Researcher: The target is the DNA-binding transcriptional activator XapR from Escherichia coli: MERVYRTDLKLLRYFLAVAEELHFGRAAARLNMSQPPLSIHIKELENQLGTQLFIRHSRSVVLTHAGKILMEESRRLLVNANNVLARIEQIGRGEAGRIELGVVGTAMWGRMRPVMRRFLRENPNVDVLFREKMPAMQMALLERRELDAGIWRMATEPPTGFYQLTVA

The starting minibinder is: GREARFRMEDGKLVVTSSYDGEVIERYIPENDDYKDKSAVTMIYPPDSADLLLEDVETAYEVLSNQ

Folding the sequences together gives this model.
């Protein structure tokens, strides 16, 4: 049965606006819409998921436990969707692709110079950006698709939920 | 933060480095003999593989031929 697959990304955008504002009127203003249709869309999302995402008191709106989880996951999903669309737009305009790689120390991109020469000679329309970040930050950026891969010296087991590719 | 952008311009490898706001650009000559032999690993999540994977597989093929 198809239950979760019917949820529209629009409904997640509306939900996220309310979750961040904790106020339907301000969320509606942020979305350039009136409040009644926003409230209807939030109810529709809650009905599709079979659970409440907000608790409304007379003067306050708070997230339920499910709402807090959905807020975090909605941010990740929407960033991923935007990254896909942005990449397709770049391809349509013929712009150079970009690969963003995390390193722990700046000596690593020195190590990568011979590799980058060969790679970029064969792929001249690509830019490669190395960013120095601590490992925990790299993993967060990888999960959010704000970094494409990490380049590390260690060849031990990858962190749970990650793949590894040995580079020589 | 610290970062470096690598790109090919007119057949020459160009690197633009930024160290805490200070930006330096130089090209790397063909006779560059940086010879660090340390093992290097690329780490990535499964979900990003579909978008990055073609570029990463190309990099892997180039690296594996070293």
């Amino acid at each position: 049965m198809e239950r979760v697959y019917r949820t529209d990304l629009k409904l997640l955008r509306y939900f996220l606006a309310v979750a961040e504002e904790l106020h339907f009127g301000r969320a509606a203003a942020r979305l350039n819409m009136s409040q009644p249709p926003l409230s209807i869309h939030i109810k529709e999302l809650e009905n599709q998921l079979g659970t409440q995402l907000f608790i409304r008191h007379s003067r306050s709106v708070v997230l339920t436990h499910a709402g807090k989880i959905l807020m975090e996951e909605s941010r990740r999903l929407l960033v991923n969707a935007n990254n896909v669309l942005a990449r397709i737009e770049q391809i349509g305009r013929g712009e150079a692709g970009r690969i963003e790689l995390g390193v722990v120390g700046t000596a690593m991109w020195g190590r990568m110079r011979p590799v980058m020469r060969r790679f970029l000679r064969e792929n001249p329309n690509v830019d490669v950006l190395f960013r120095e970040k601590m490992p925990a930050m790299q993993m967060a950026l990888l999960e959010r698709r704000e970094l494409d891969a990490g380049i590390w010296r260690m060849a031990t087991e990858p962190p749970t939920g990650f793949y590894q590719l040995t580079v020589a | 933060g610290r970062e470096a952008r690598f790109r090919m311009e007119d057949g020459k490898l160009v690197v633009t480095s930024s160290y805490d706001g200070e930006v330096i650009e130089r090209y790397i000559p063909e006779n560059d003999d940086y010879k660090d032999k340390s093992a290097v690993t690329m780490i990535y999540p499964p979900d990003s593989a579909d978008l990055l994977l073609e570029d990463v597989e190309t990099a892997y093929e180039v690296l594996s031929n070293q």

Modeller: Every structure and outcome here is a computational prediction, and none comes from an assay.

Researcher: The first trial is S38G in the binder. What happens?

Modeller: It gives a predicted loss. In the binder's loop, S38 hydrogen bonds to target R153 and, through its backbone, to target R111. Glycine keeps only the backbone bond, and its flexibility may also loosen the loop. Binder V40 gains contact with target A168, while binder Y44 loses target A149.

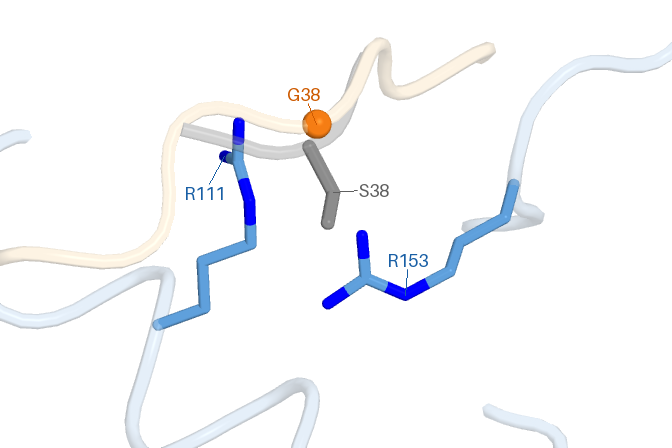
S38G beside target R111 and R153, with the old side chain gray, the new one orange and the target blue. Throughout, dashed lines are the polar contacts of just the one model drawn; the text follows the consensus of the predictions, so the two can differ.

Researcher: What about I43K?

Modeller: It is predicted to be very harmful, leaving no reliable binding arrangement. I43 lies in the binder's fourth strand, pairing with the backbone of target G150 and resting against target W152, F162 and Q164. That largely aromatic patch probably accommodates a charge poorly.

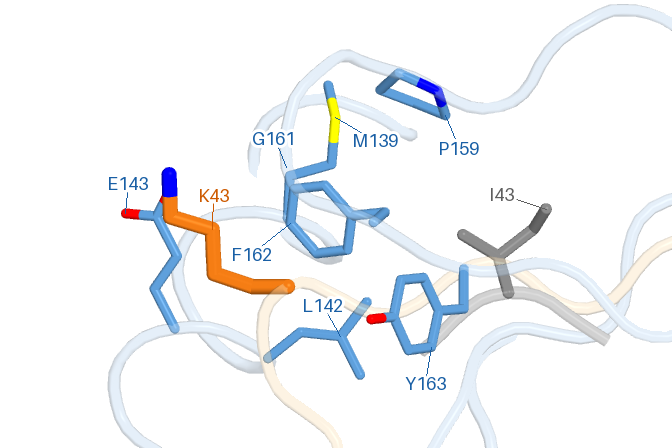
I43K laid onto the parent's pose, near target L142, P159 and F162.

Researcher: And A39E?

Modeller: This replacement outperforms in silico and becomes the new parent. The loop alanine only grazes target R153 and A168, whereas glutamate lies against target T166. Its longer reach may explain the benefit, since no salt bridge appears.

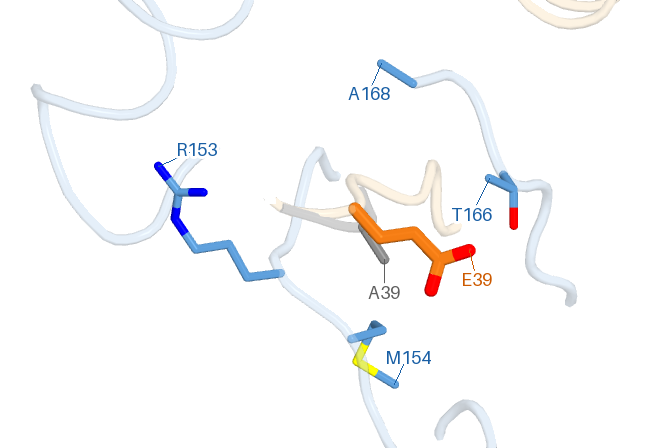
A39E with target R153, T166 and A168.

Researcher: How does M42K fare?

Modeller: It brings a large predicted loss, and the complex cannot be modelled with confidence. M42, in the fourth strand, pairs with the backbone of target L165 and nestles among target A149, I151 and V167. Lysine is similarly long, but burying its charge among these nonpolar residues is likely costly.

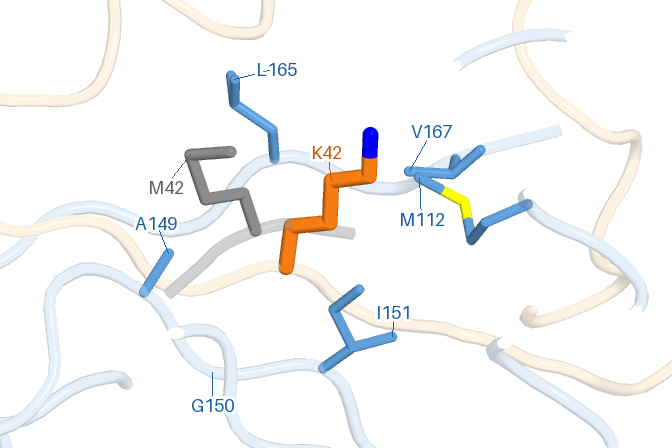
M42K among target A149, I151, L165 and V167.

Researcher: What does R5V do?

Modeller: Predicted affinity is essentially unchanged, so the parent stays. Valine removes a positive charge in the first strand near target R98 and touches target D127. Binder E3 and R7 gain salt bridges to target R131 and D127, but binder R2 loses its bridge to target E132, and binder Y19 leaves target T106 and W109. These shifts may cancel.

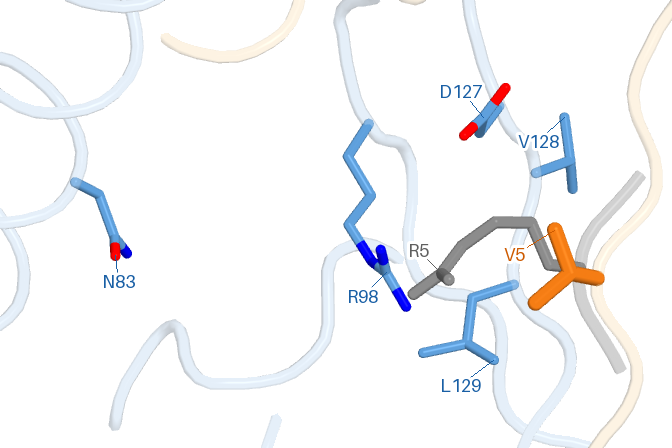
R5V near target R98 and D127.

Researcher: And R2I, in the same strand?

Modeller: That is expected to reduce affinity sharply, with no dependable pose remaining. R2 lies against target T106 and E132, making both a backbone hydrogen bond and a salt bridge with E132. R5V loses that bridge harmlessly, so arginine's length and polarity may matter beyond the charge pairing.

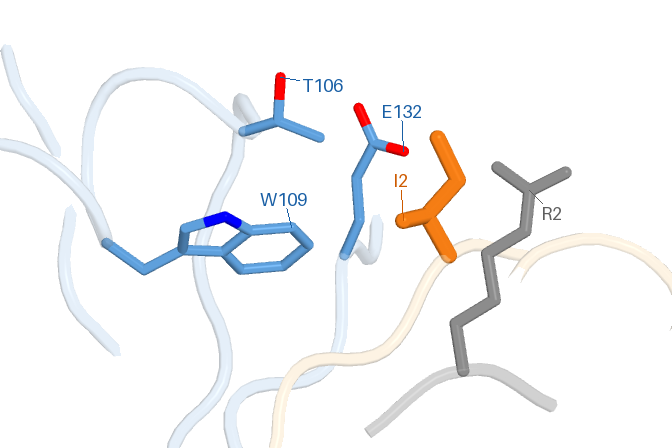
R2I beside target T106, W109 and E132.

Researcher: What happens with I43A?

Modeller: It underperforms badly in silico, and the binder's placement becomes uncertain. Alanine adds no charge but is too short to cover target W152 and F162 as isoleucine does. This suggests the site needs nonpolar bulk.

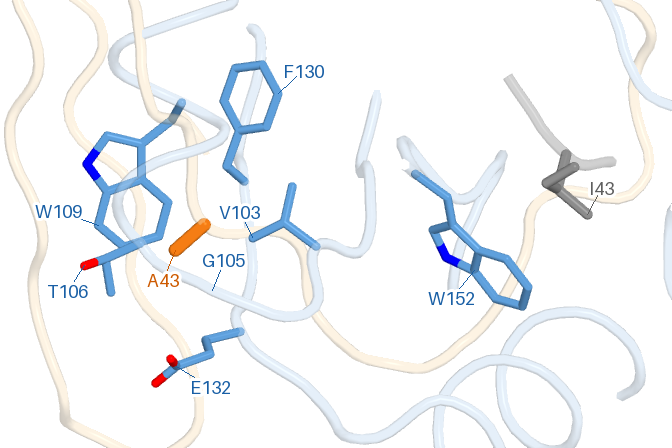
I43A laid onto the parent's pose, with target residues including W109, F130 and W152.

Researcher: What is the outcome for F6T?

Modeller: A large predicted loss, without a credible complex. F6 pairs its backbone with target V128 and sets its ring among target W109, R113, M116 and F130. Threonine suits a strand, but is probably too small and polar to fill this pocket.

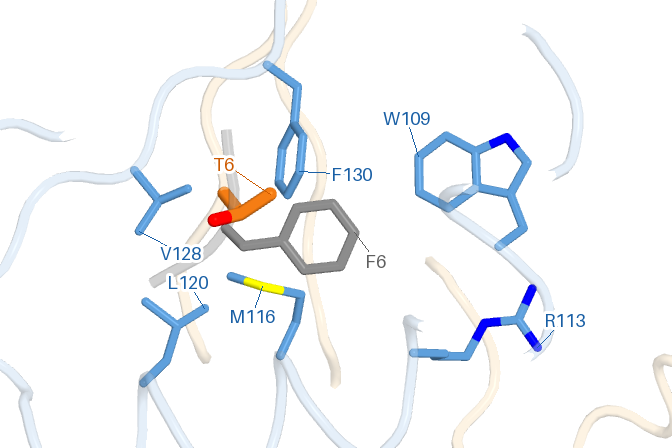
F6T among target W109, R113, M116 and F130.

Researcher: How about I43H?

Modeller: Histidine is predicted to be very harmful, again yielding no trustworthy pose. Its flat, polar ring seems a poor substitute against target W152 and F162. Taken with lysine and alanine, it points to a need for a sizeable nonpolar side chain, perhaps with isoleucine's strand-favoring branched shape.

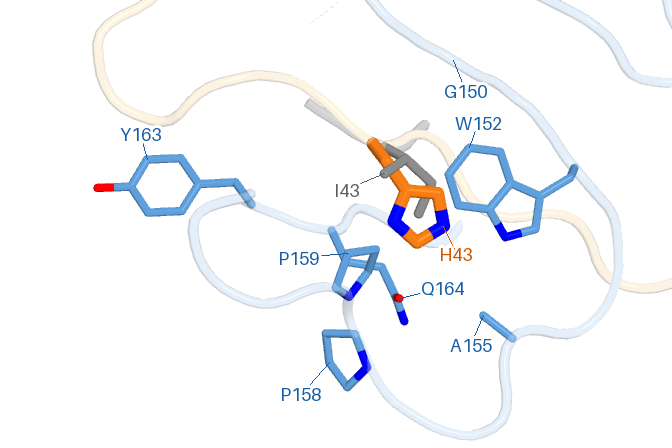
I43H near target G150, W152 and Q164.

Researcher: What does S64M change?

Modeller: It is predicted to be harmless but no help, and is not kept. S64, in the binder's helix, touches target L165, while methionine only brushes L165 and T166. The extra bulk apparently finds nothing to fill.

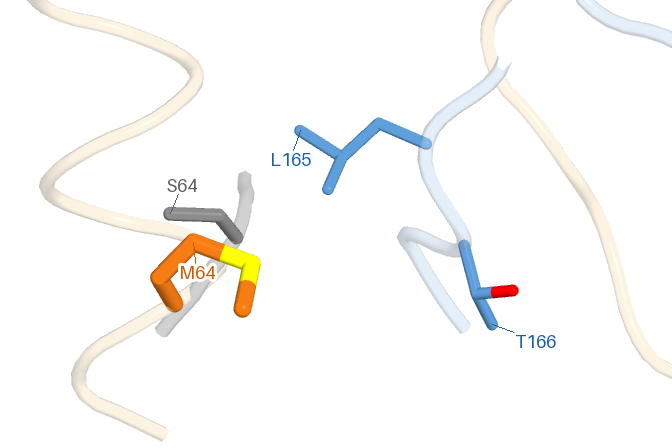
S64M beside target L165 and T166.

Researcher: And S17E?

Modeller: It is expected to enhance affinity, and joins A39E in the parent. Serine in the second strand hardly reaches target W109. Glutamate lies against it and forms a hydrogen bond, plausibly with the indole NH. Binder E3, R7, R2 and Y19 shift their contacts as they do with the neutral R5V, so the new W109 interaction is the likelier cause.

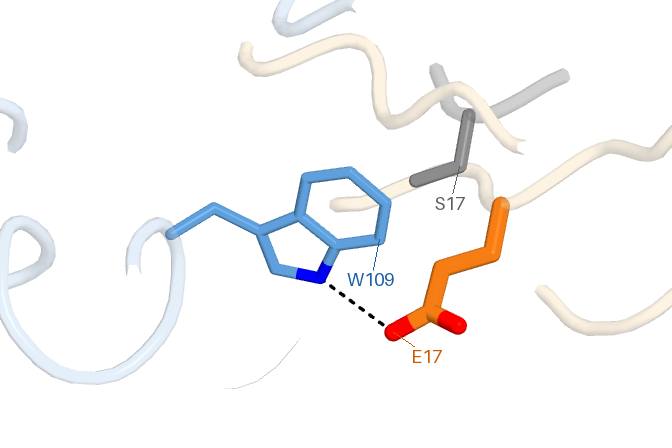
S17E beside target W109, with the old binder laid onto the new pose.

Researcher: How does L13V compare?

Modeller: It performs about equally in silico, so leucine stays. Both touch target R117 from the second strand, and valine trades target R113 for L120. Salt bridges from binder D32 and D47 to target R113 and R145 disappear at no evident net cost. Either nonpolar side chain seems adequate.

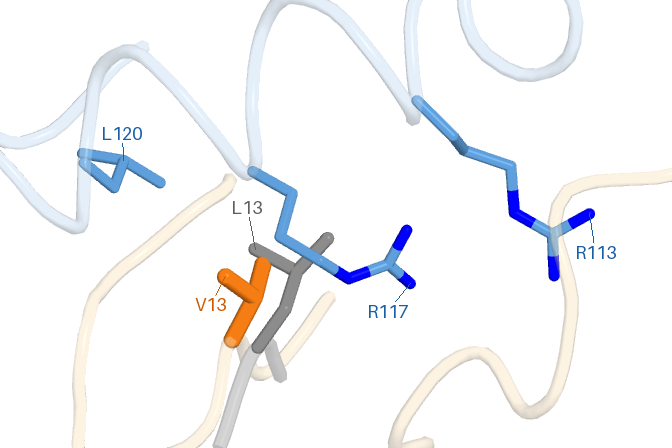
L13V with target R113, R117 and L120.

Researcher: What about Y34T?

Modeller: There is no clear predicted gain or loss, and the parent is unchanged. The loop tyrosine covers target G110 and R111, while threonine makes no lasting contact. Binder D36 now rests against target R111, and binder S38 bonds to target R153, which may compensate.

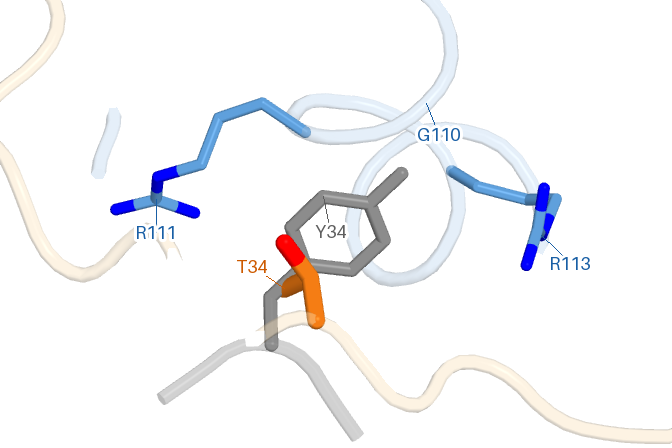
Y34T near target G110, R111 and R113.

Researcher: And E30L?

Modeller: It is expected to reduce affinity greatly, and no convincing complex emerges. The parent's contacts don't explain this, because loop residue E30 has no persistent partner there. It does form salt bridges with target R117 and R121 in the starting design, so a negative charge nearby may still matter.

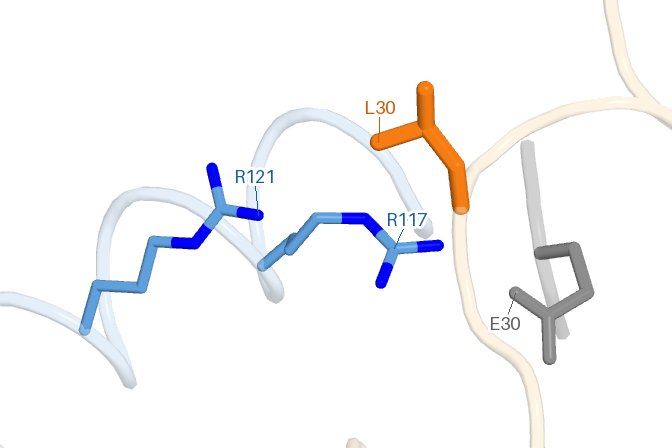
E30L laid onto the parent's pose, near target R117 and R121.

Researcher: What comes of D55L?

Modeller: A predicted gain, which is carried forward. In the parent, this helix aspartate has no consistent contact with the target. Leucine settles against target I99, L101, M116 and F119, probably helping by covering a greasy patch ill suited to a charge. Elsewhere, some binder contacts appear, including a hydrogen bond from T41 to target T166, and others vanish, including D32's salt bridge to target R113.

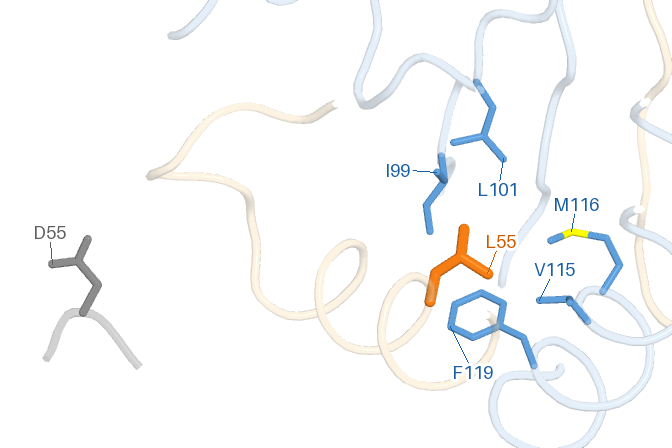
D55L among target I99, L101, M116 and F119, with the old binder laid onto the new pose.

Researcher: And its neighbor, E54L?

Modeller: The replacement is predicted to be neutral and is not adopted. E54 touches target F119 and hydrogen bonds to target N123, but sits near the like charge of target E122. Leucine keeps only the F119 contact, so relief from repulsion may offset the lost bond.

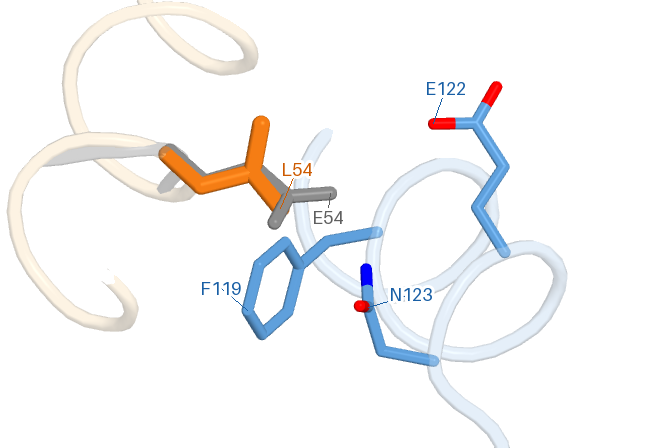
E54L beside target F119, E122 and N123.

Researcher: Which design is best overall?

Modeller: The one combining S17E, A39E and D55L, which far outperforms the start in silico and has a confidently predicted interface: GREARFRMEDGKLVVTESYDGEVIERYIPENDDYKDKSEVTMIYPPDSADLLLELVETAYEVLSNQ

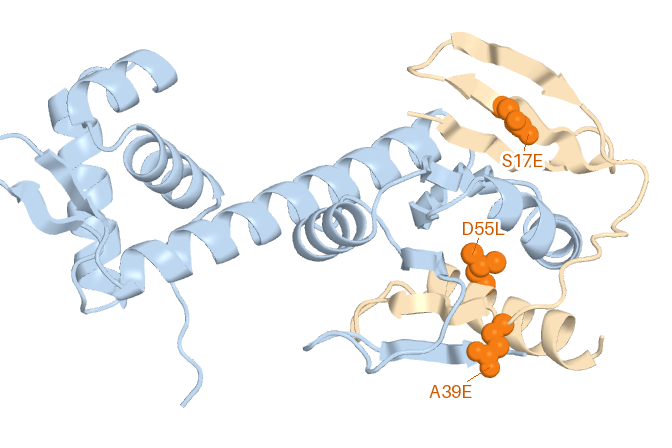
The final complex, with the target pale blue, the binder pale orange and the side chains that differ from the start as orange spheres.

Researcher: What does this target want from a binder?

Modeller: The predictions favor strands that pair with the target's backbone and anchor nonpolar side chains against it. Binder F6 supplies a large ring near target W109 and F130, M42 an uncharged chain by target I151, and I43 branched bulk against target W152 and F162. From the helix, leucine at 55 covers the patch around target L101 and F119.

Around these anchors, they favor binder arginine at 2 beside target E132, serine at 38 near target R153, and glutamates at 17 and 39 reaching target W109 and T166. Glutamate at 30 is also worth keeping, though the reason is uncertain. Binder positions 5, 13, 34, 54 and 64 tolerate the replacements tried. The predictions argue against charge at 42 or 43, smaller or more polar side chains at 6 or 43, glycine at 38, and the nonpolar replacements tried at 2 and 30.